# An antibody Fv against a NifU C-terminal domain protein

A phenylalanine on one of the target's helices was the most distinctive residue of this largely helical site, and its neighbors included small residues, methionines and two acidic side chains. The target was the NIF system FeS cluster assembly NifU C-terminal domain-containing protein from Bacteroidota, possibly a single domain of it.

Target sequence: MMNKQDIISKVEIGLNKVRPFLQSDGGDVRIVDLSEDGVLKLEFLGNCSSCSMSNMTFKSGIEENVLMEAPEINSIIVTNLTAN

Starting Fv: VH: EVQLVESGGGLVQPGGSLRLSCAASGFDILKFNIHWVRQAPGKGLEWVASINAYLGSTSYADSVKGRFTISADTSKNTAYLQMNSLRAEDTAVYYCARELFRVFDYWGQGTLVTVSS VL: DIQMTQSPSSLSASVGDRVTITCRASQSISNYLAWYQQKPGKAPKLLIYSASYLQSGVPSRFSGSRSGTDFTLTISSLQPEDFATYYCQQGESLPFTFGQGTKVEIK

Here is the predicted structure of the unmutated complex.
């Protein structure tokens, strides 16, 4: 049985570790949804000037920090990247 | 646990060549930029080169352009620095480092390259 | 290239002293400033990222601040294990550049 609020709280702890990097670049991130099967949806906000870097390294940095705090997450989808 | 281990340093004559290796463990080098940073004996830190293995893009300091080549073999989770036309001023400890959002969160122990007659 | 001017080049202080090291960037680097500690024979270790945020596992006596293009690393109460050389690094643009270093010696 998944405790959605406990998992979301842990996800926020992980996201807060990377938010200084995002905010320095004019961006931010929010949780859109957490499904019953452990799929976390995130949405990137704002204009990301570091998006001239690969989406892979940006995504990987976020994922590493989230999964460290919330290992219950099975997969992460990041949507609405401004560097699309 | 993230680790980076450099190897391939040694003594070489001016004009010679060496290839350094940076073996990564605990993360996939396809997912993070890898850099080489060097430190001459008793001196400060100097950025040398970087690779984004996912895009295949590379960058070099002006002091090494045309002489050094950074590359990656993602199947071995290893980055390389091919150093050609070595000069005395290339003498340094060479570190590989992982970039997380424009800072170096993990460094290897370094490998010493000595260029001397 | 962005030049990082770090001062002082060296300092001596007693255990318990407050130590301040500064870096000035030659142009705006936003908050893309890191501080590293390097002990003899060892690789640099990340202390501070984004100018003022403490890396995990770093003692809380370390702090960083920014005023425009001027950046400061502070050690609030110097400990014997803080004997090291400290470097700032700008991450605004390649080539990433470092200050020349500050050697901190314990009296």
């Amino acid at each position: 049985m998944m405790n959605k609020q406990d998992i979301i709280s842990k996800v926020e702890i992980g996201l807060n570790k990377v938010r200084p990097f995002l905010q320095s670049d004019g961006g931010d991130v929010r949780i859109v949804d957490l499904s019953e099967d452990g799929v976390l949806k995130l949405e990137f906000l704002g204009n990301c000037s570091s998006c001239s870097m690969s989406n892979m390294t940006f995504k990987s940095g976020i994922e590493e920090n989230v999964l460290m705090e919330a290992p219950e997450i099975n997969s992460i989808i990041v949507t609405n990247l401004t560097a699309n | 646990e993230v680790q980076l281990v450099e190897s391939g340093g040694g003594l070489v004559q001016p004009g010679g060549s060496l290839r350094l290796s940076c073996a990564a463990s605990g993360f996939d080098i396809l997912k993070f930029n890898i850099h080489w940073v060097r430190q001459a004996p008793g001196k400060g830190l100097e950025w040398v080169a970087s690779i984004n293995a996912y895009l295949g893009s590379t960058s070099y300091a002006d002091s090494v352009k045309g002489r050094f080549t950074i590359s990656a073999d993602t199947s071995k989770n290893t980055a390389y620095l091919q150093m050609n036309s070595l000069r005395a001023e290339d003498t340094a400890v060479y570190y590989c480092a992982r970039e997380l959002f424009r800072v170096f969160d993990y460094w290897g122990q370094g490998t010493l390259v000595t260029v001397s007659s | 290239d962005i030049q990082m001017t770090q001062s002082p080049s060296s300092l001596s202080a007693s255990v318990g002293d407050r130590v301040t090291i500064t870096c000035r960037a030659s142009q705006s680097i936003s908050n893309y400033l890191a501080w590293y500690q390097q002990k003899p024979g060892k690789a640099p270790k990340l202390l501070i990222y984004s100018a003022s945020y403490l890396q995990s596992g770093v003692p809380s006596r370390f702090s960083g601040s920014r005023s425009g293009t001027d950046f400061t690393l502070t050690i609030s109460s110097l400990q014997p294990e803080d004997f090291a050389t400290y470097y700032c690094q700008q991450g605004e643009s390649l080539p990433f550049t470092f200050g020349q270093g500050t050697k901190v010696e314990i009296k």

All structures and binding outcomes here came from prediction, and none was measured. HC and LC mark the Fv's heavy and light chains, and numbering runs sequentially along each chain. Each trial made replacements in the best design so far, called the reference, and was compared with it.

## Trial 1: HC D28S/LC N31D

HC D28S/LC N31D, when placed in the reference, shifted predicted binding very unfavorably. HC D28 in CDR-H1 had made no lasting contact, and LC N31 in CDR-L1 had only grazed target S24. The variant could not be placed reliably on the target, and those sparse contacts did not explain why. The starting design remained the reference.

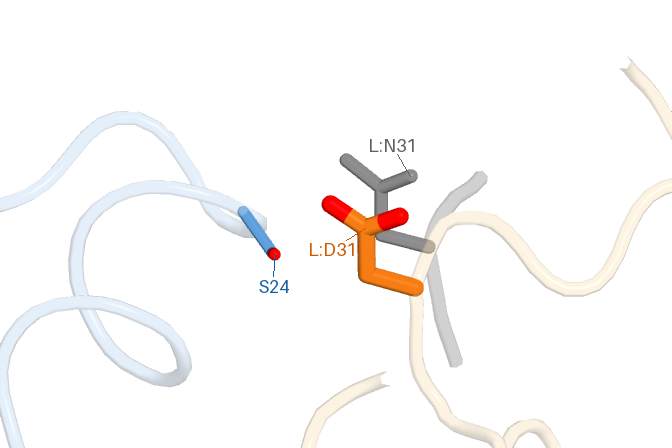
LC N31D beside target S24, with the old side chain in gray, the new one in orange and target residues in blue. Each close-up shows one of several predicted models, with close polar atoms joined by dashes; a bond that most other predictions lack is treated as absent in the text.

## Trial 2: LC N31D

After LC N31D, the predicted affinity was far lower. The light touch on target S24 gave way to an uncertain binding mode, so this replacement alone was enough for a loss like that in trial 1. Target D25 lies next to S24, and an added carboxylate may have been unwelcome there in this background. The replacement was dropped.

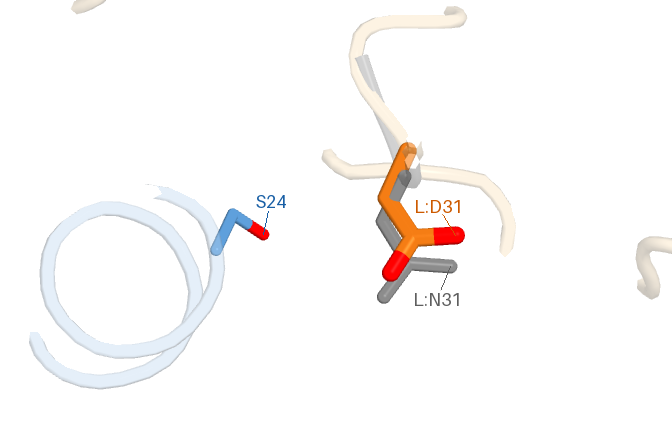
LC N31D with target S24.

## Trial 3: HC N33D

The HC N33D variant showed greatly reduced binding in the model and was discarded. HC N33 in CDR-H1 had just brushed target T57, and the aspartate version had no dependable placement. Aspartate keeps asparagine's shape but adds a charge and loses a hydrogen-bond donor. Either could have mattered, though the contacts did not settle it.

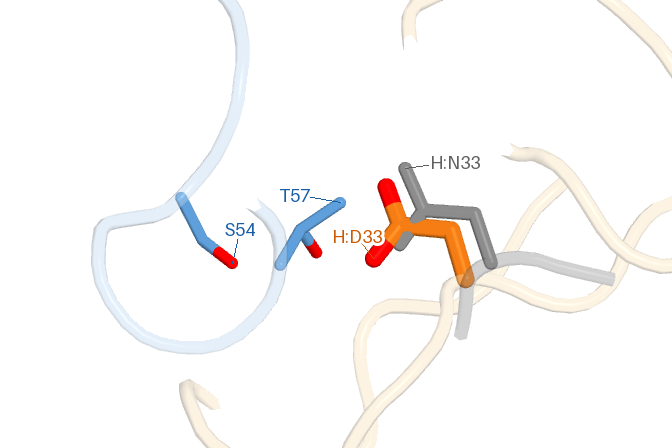
HC N33D near target S54 and T57.

## Trial 4: HC F32L/R102K

Seemingly, the HC F32L/R102K variant's predicted affinity was much lower than the reference's. HC F32 in CDR-H1 had rested against target S60, while HC R102 in CDR-H3 had lightly touched target D25 and S50. No convincing complex emerged. Leucine lacks the flat ring, and lysine offers fewer hydrogen bonds than arginine, so either could have been responsible. Neither was kept.

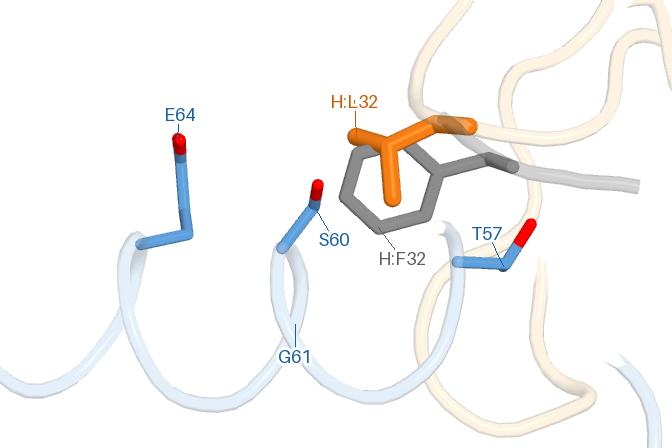
HC F32L with target T57, S60, G61 and E64.

## Trial 5: HC L55V/R102P

Note: HC L55V/R102P was expected to weaken the complex greatly. HC L55 in CDR-H2 had skimmed target S54, and HC R102 had sat near target D25 and S50. The variant's position was left unresolved. Proline removed a positive charge beside an acid and would restrict the CDR-H3 backbone, but the shorter valine could also have contributed. The reference stood.

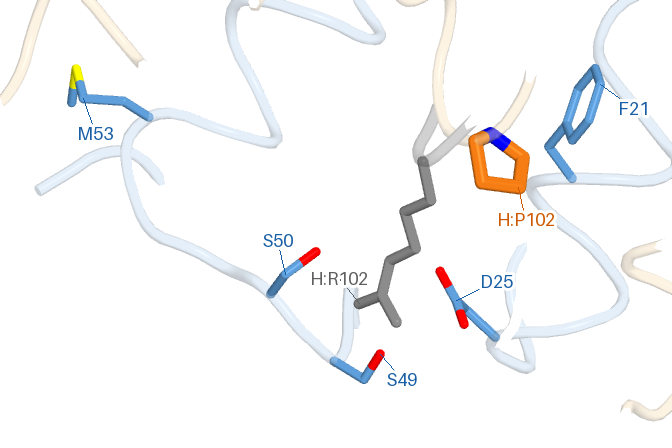
HC R102P with target F21, D25, S49, S50 and M53.

## Trial 6: HC V103M

Per the model, binding after HC V103M moved neither up nor down to any clear degree. HC V103 in CDR-H3 had no persistent contact, whereas the longer methionine reached target F21. The new contact brought no evident benefit, perhaps because HC F101 and LC Y49 already covered that ring. Valine was retained.

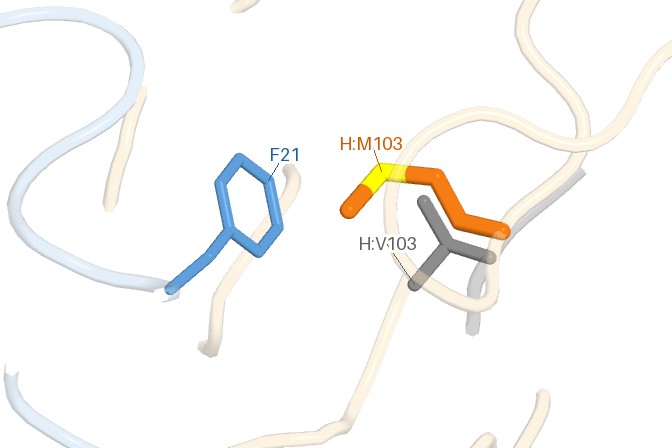
HC V103M beside target F21.

## Trial 7: HC F101I/LC Y49M

HC F101I/LC Y49M, when placed in the reference, shifted predicted binding unfavorably. HC F101 in CDR-H3 had nestled among target V18, F21, F58 and G61. LC Y49, a framework residue, had leaned on target F21 and hydrogen-bonded to the backbone of target K17.

The variant had no trustworthy binding mode. Both new side chains were hydrophobic, suggesting that ring shape or the tyrosine's hydrogen bond mattered beyond hydrophobicity alone. The pair was set aside.

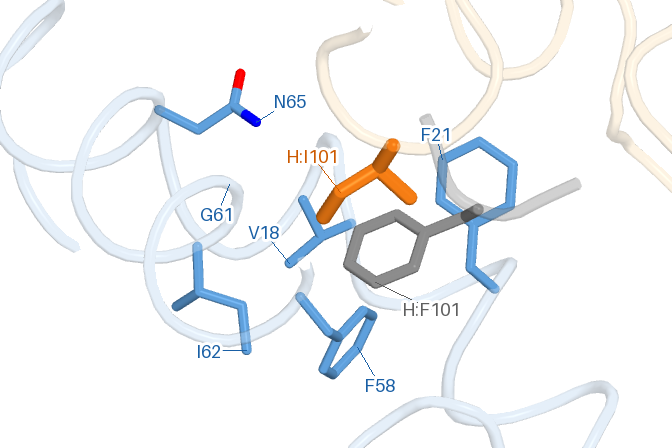
HC F101I among target V18, F21, F58, G61, I62 and N65.

## Trial 8: HC N52S/F101G

After HC N52S/F101G, the computed affinity was far lower. HC N52 in CDR-H2 had made only glancing contact with target T57, while HC F101 had filled the hydrophobic patch around target F21 and F58. The variant could not be positioned with confidence. Glycine would leave that patch bare and loosen the loop, a plausible cause, although it was not tested alone. Neither replacement was carried forward.

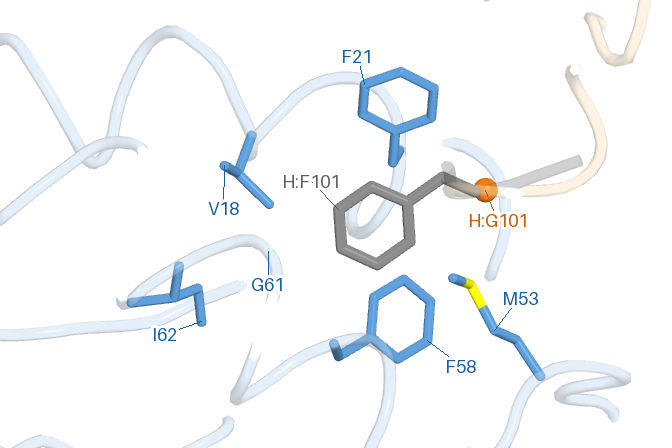
HC F101G with target V18, F21, M53, F58, G61 and I62.

## Trial 9: HC F32N/LC Y53H

The HC F32N/LC Y53H variant showed sharply reduced predicted binding. HC F32 had lain against target S60, and LC Y53 in CDR-L2 against target P20. No reliable complex formed in the model. Aromatic faces pack well on proline, and both replacements were smaller and more polar, so packing may have suffered at either end of the site. The reference was unchanged.

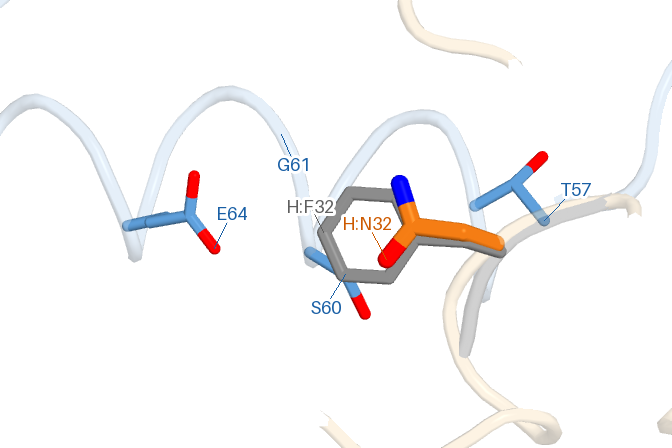
HC F32N, laid onto the earlier design's pose, with target T57, S60, G61 and E64.

## Trial 10: HC F32H/LC Y53L

Seemingly, the HC F32H/LC Y53L variant's modelled affinity was far below the reference's. The original contacts with target S60 and P20 again gave way to an uncertain placement. Keeping a ring at HC 32 and a hydrophobic group at LC 53 was not enough, which hinted that at least one position needed its larger aromatic ring. Both replacements were dropped.

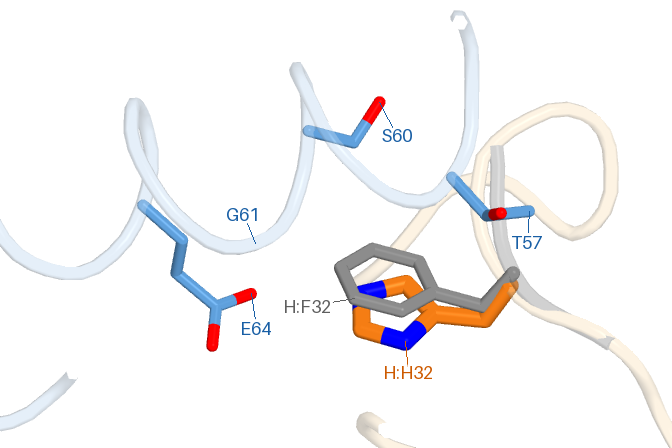
HC F32H, overlaid on the earlier design's pose, with target T57, S60, G61 and E64.

## Trial 11: HC F32Q/Y54W

Note: HC F32Q/Y54W was expected to weaken the complex severely. HC F32 had covered target S60, and HC Y54 in CDR-H2 had pressed against target M56. The variant found no well-defined position and was discarded. Every variant lacking HC F32 had now lost heavily, but each carried a second replacement. Here the bulkier tryptophan could also have been at fault.

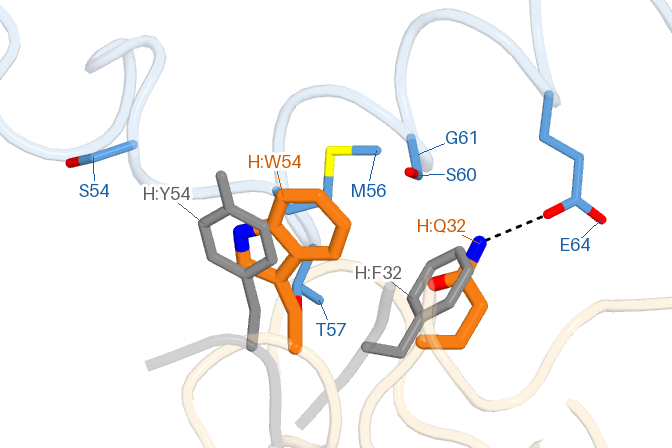
HC F32Q/Y54W with target S54, M56, T57, S60, G61 and E64.

## Trial 12: HC D105N/LC Y32K

Per the model, binding after HC D105N/LC Y32K moved upward. HC D105 in CDR-H3 had held a negative charge close to target E64, while the neutral asparagine made no lasting contact. LC Y32 in CDR-L1 had packed against target S24 and hydrogen-bonded to target D25. Lysine kept the packing and formed a salt bridge with that aspartate. HC V103 also came to rest on target F21.

Relieving a repulsion and adding an attraction both suited the acidic site, though their shares could not be separated. This variant became the reference.

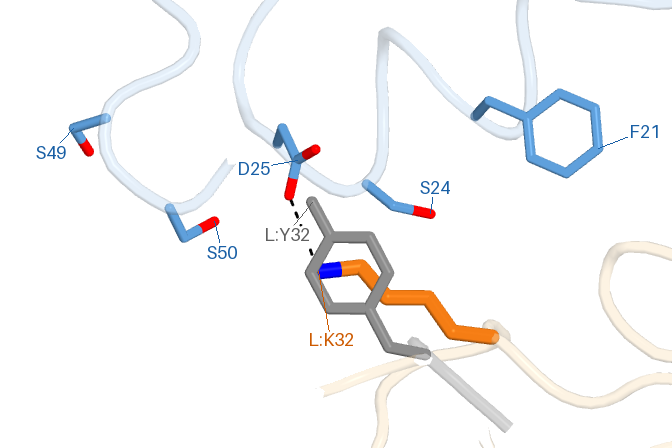
LC Y32K with target F21, S24, D25, S49 and S50.

## Trial 13: HC E99Q

HC E99Q, when placed in the reference, shifted predicted binding favorably. Glutamate and glutamine alike only brushed target M53 from CDR-H3, but HC K31 gained a backbone hydrogen bond to target S60. The local contact did not explain the gain. Removing a charge near a nonpolar side chain, on a site with acids of its own, may have let the Fv settle better. The replacement was carried forward.

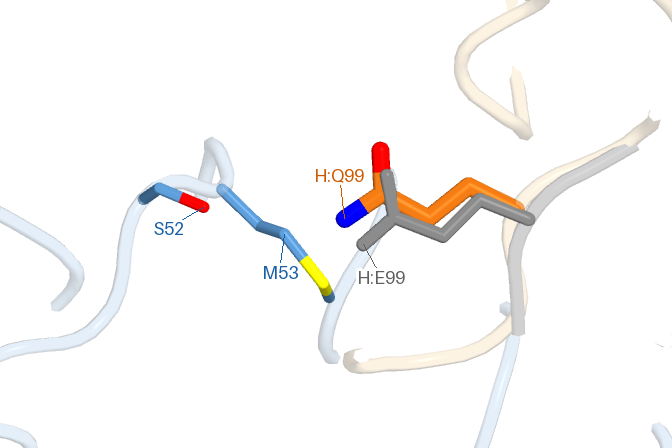
HC E99Q near target S52 and M53.

## Trial 14: HC D28S/LC N31D

After HC D28S/LC N31D, the predicted affinity was higher. HC 28 had no persistent contact as either residue. LC N31 by now hydrogen-bonded to target S24, and aspartate preserved that bond. HC F101 additionally reached target L22.

The same pair had lost heavily in trial 1, so its effect depended on the background. The neighboring LC K32 may now have offset the new carboxylate, and the Fv had also shed two acids. Both replacements entered the reference.

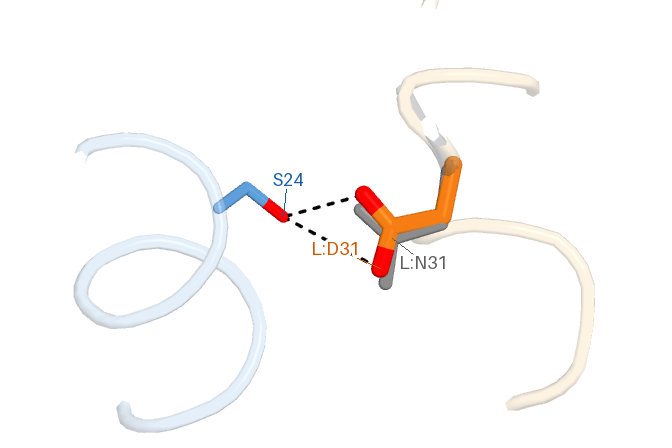
LC N31D next to target S24.

## Trial 15: HC L100S

The HC L100S variant showed much poorer binding in the model. In the reference, HC L100 in CDR-H3 lay against target G61, and with serine no credible placement remained. Glycine leaves a shallow hollow on a helix, which leucine can cover and a small polar residue probably cannot. Leucine was kept.

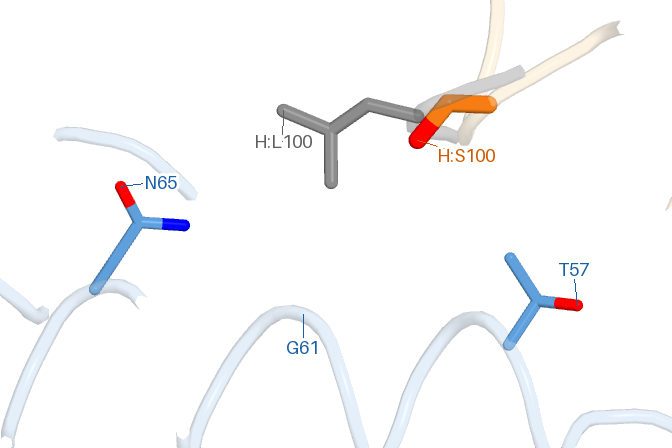
HC L100S with target T57, G61 and N65.

## Trial 16: HC L30Y/LC Y53K

Seemingly, the HC L30Y/LC Y53K variant's computed affinity was far lower than the reference's. HC L30 in CDR-H1 had grazed target M56, and LC Y53 had lain on target P20. The variant's binding mode was uncertain. Losing the ring over proline fitted trials 9 and 10, but added bulk at HC 30 could also have hurt. Neither replacement was adopted.

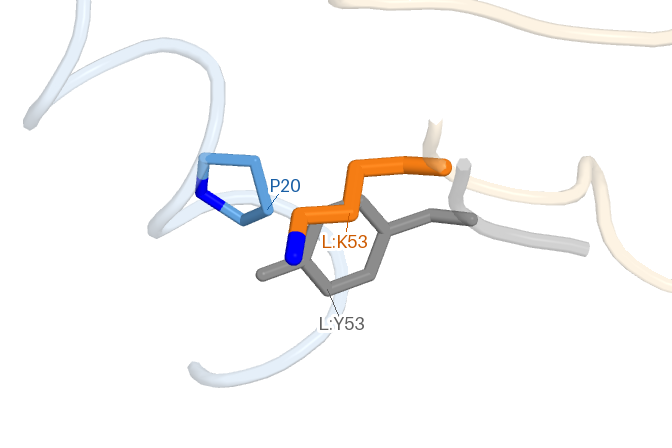
LC Y53K beside target P20.

## The best design

The best design came from trial 14 and carried HC D28S/E99Q/D105N and LC N31D/Y32K. It was predicted to bind far better than the start, with moderate confidence in the interface.

Final Fv: VH: EVQLVESGGGLVQPGGSLRLSCAASGFSILKFNIHWVRQAPGKGLEWVASINAYLGSTSYADSVKGRFTISADTSKNTAYLQMNSLRAEDTAVYYCARQLFRVFNYWGQGTLVTVSS VL: DIQMTQSPSSLSASVGDRVTITCRASQSISDKLAWYQQKPGKAPKLLIYSASYLQSGVPSRFSGSRSGTDFTLTISSLQPEDFATYYCQQGESLPFTFGQGTKVEIK

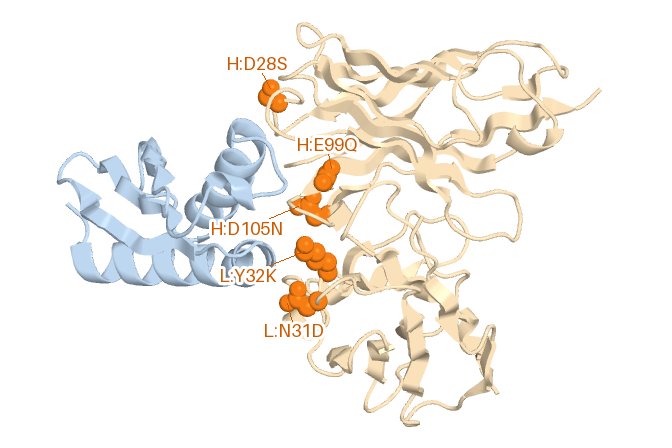
The final complex, with the target in pale blue, the Fv in pale orange and side chains differing from the start as orange spheres.

## What the target wanted

The predictions favored a hydrophobic center. HC F101 lay among target V18, F21, L22, M53, F58 and G61, with HC L100 on target G61 and HC V103 on target F21. Aromatic rings flanked it: HC F32 on target S60 and E64, HC Y54 on target M56, LC Y49 on target P20 and F21, and LC Y53 on target P20. Replacing these rings was always disfavored, though only in paired replacements, whereas shrinking HC L100 to serine was costly by itself.

Around that center, the predictions favored positive charge facing the target's acids. HC R98 paired with target E64, and LC K32 and HC R102 with target D25. Hydrogen bonds ran from LC Y49 and S56 to target K17, from LC D31 to target S24, and from HC K31 to target S60.

The models argued for neutral amides at HC 99 and, less directly, HC 105, and against an acid at HC 33. Aspartate at LC 31 was accepted only in the later background, with lysine beside it and fewer acids elsewhere.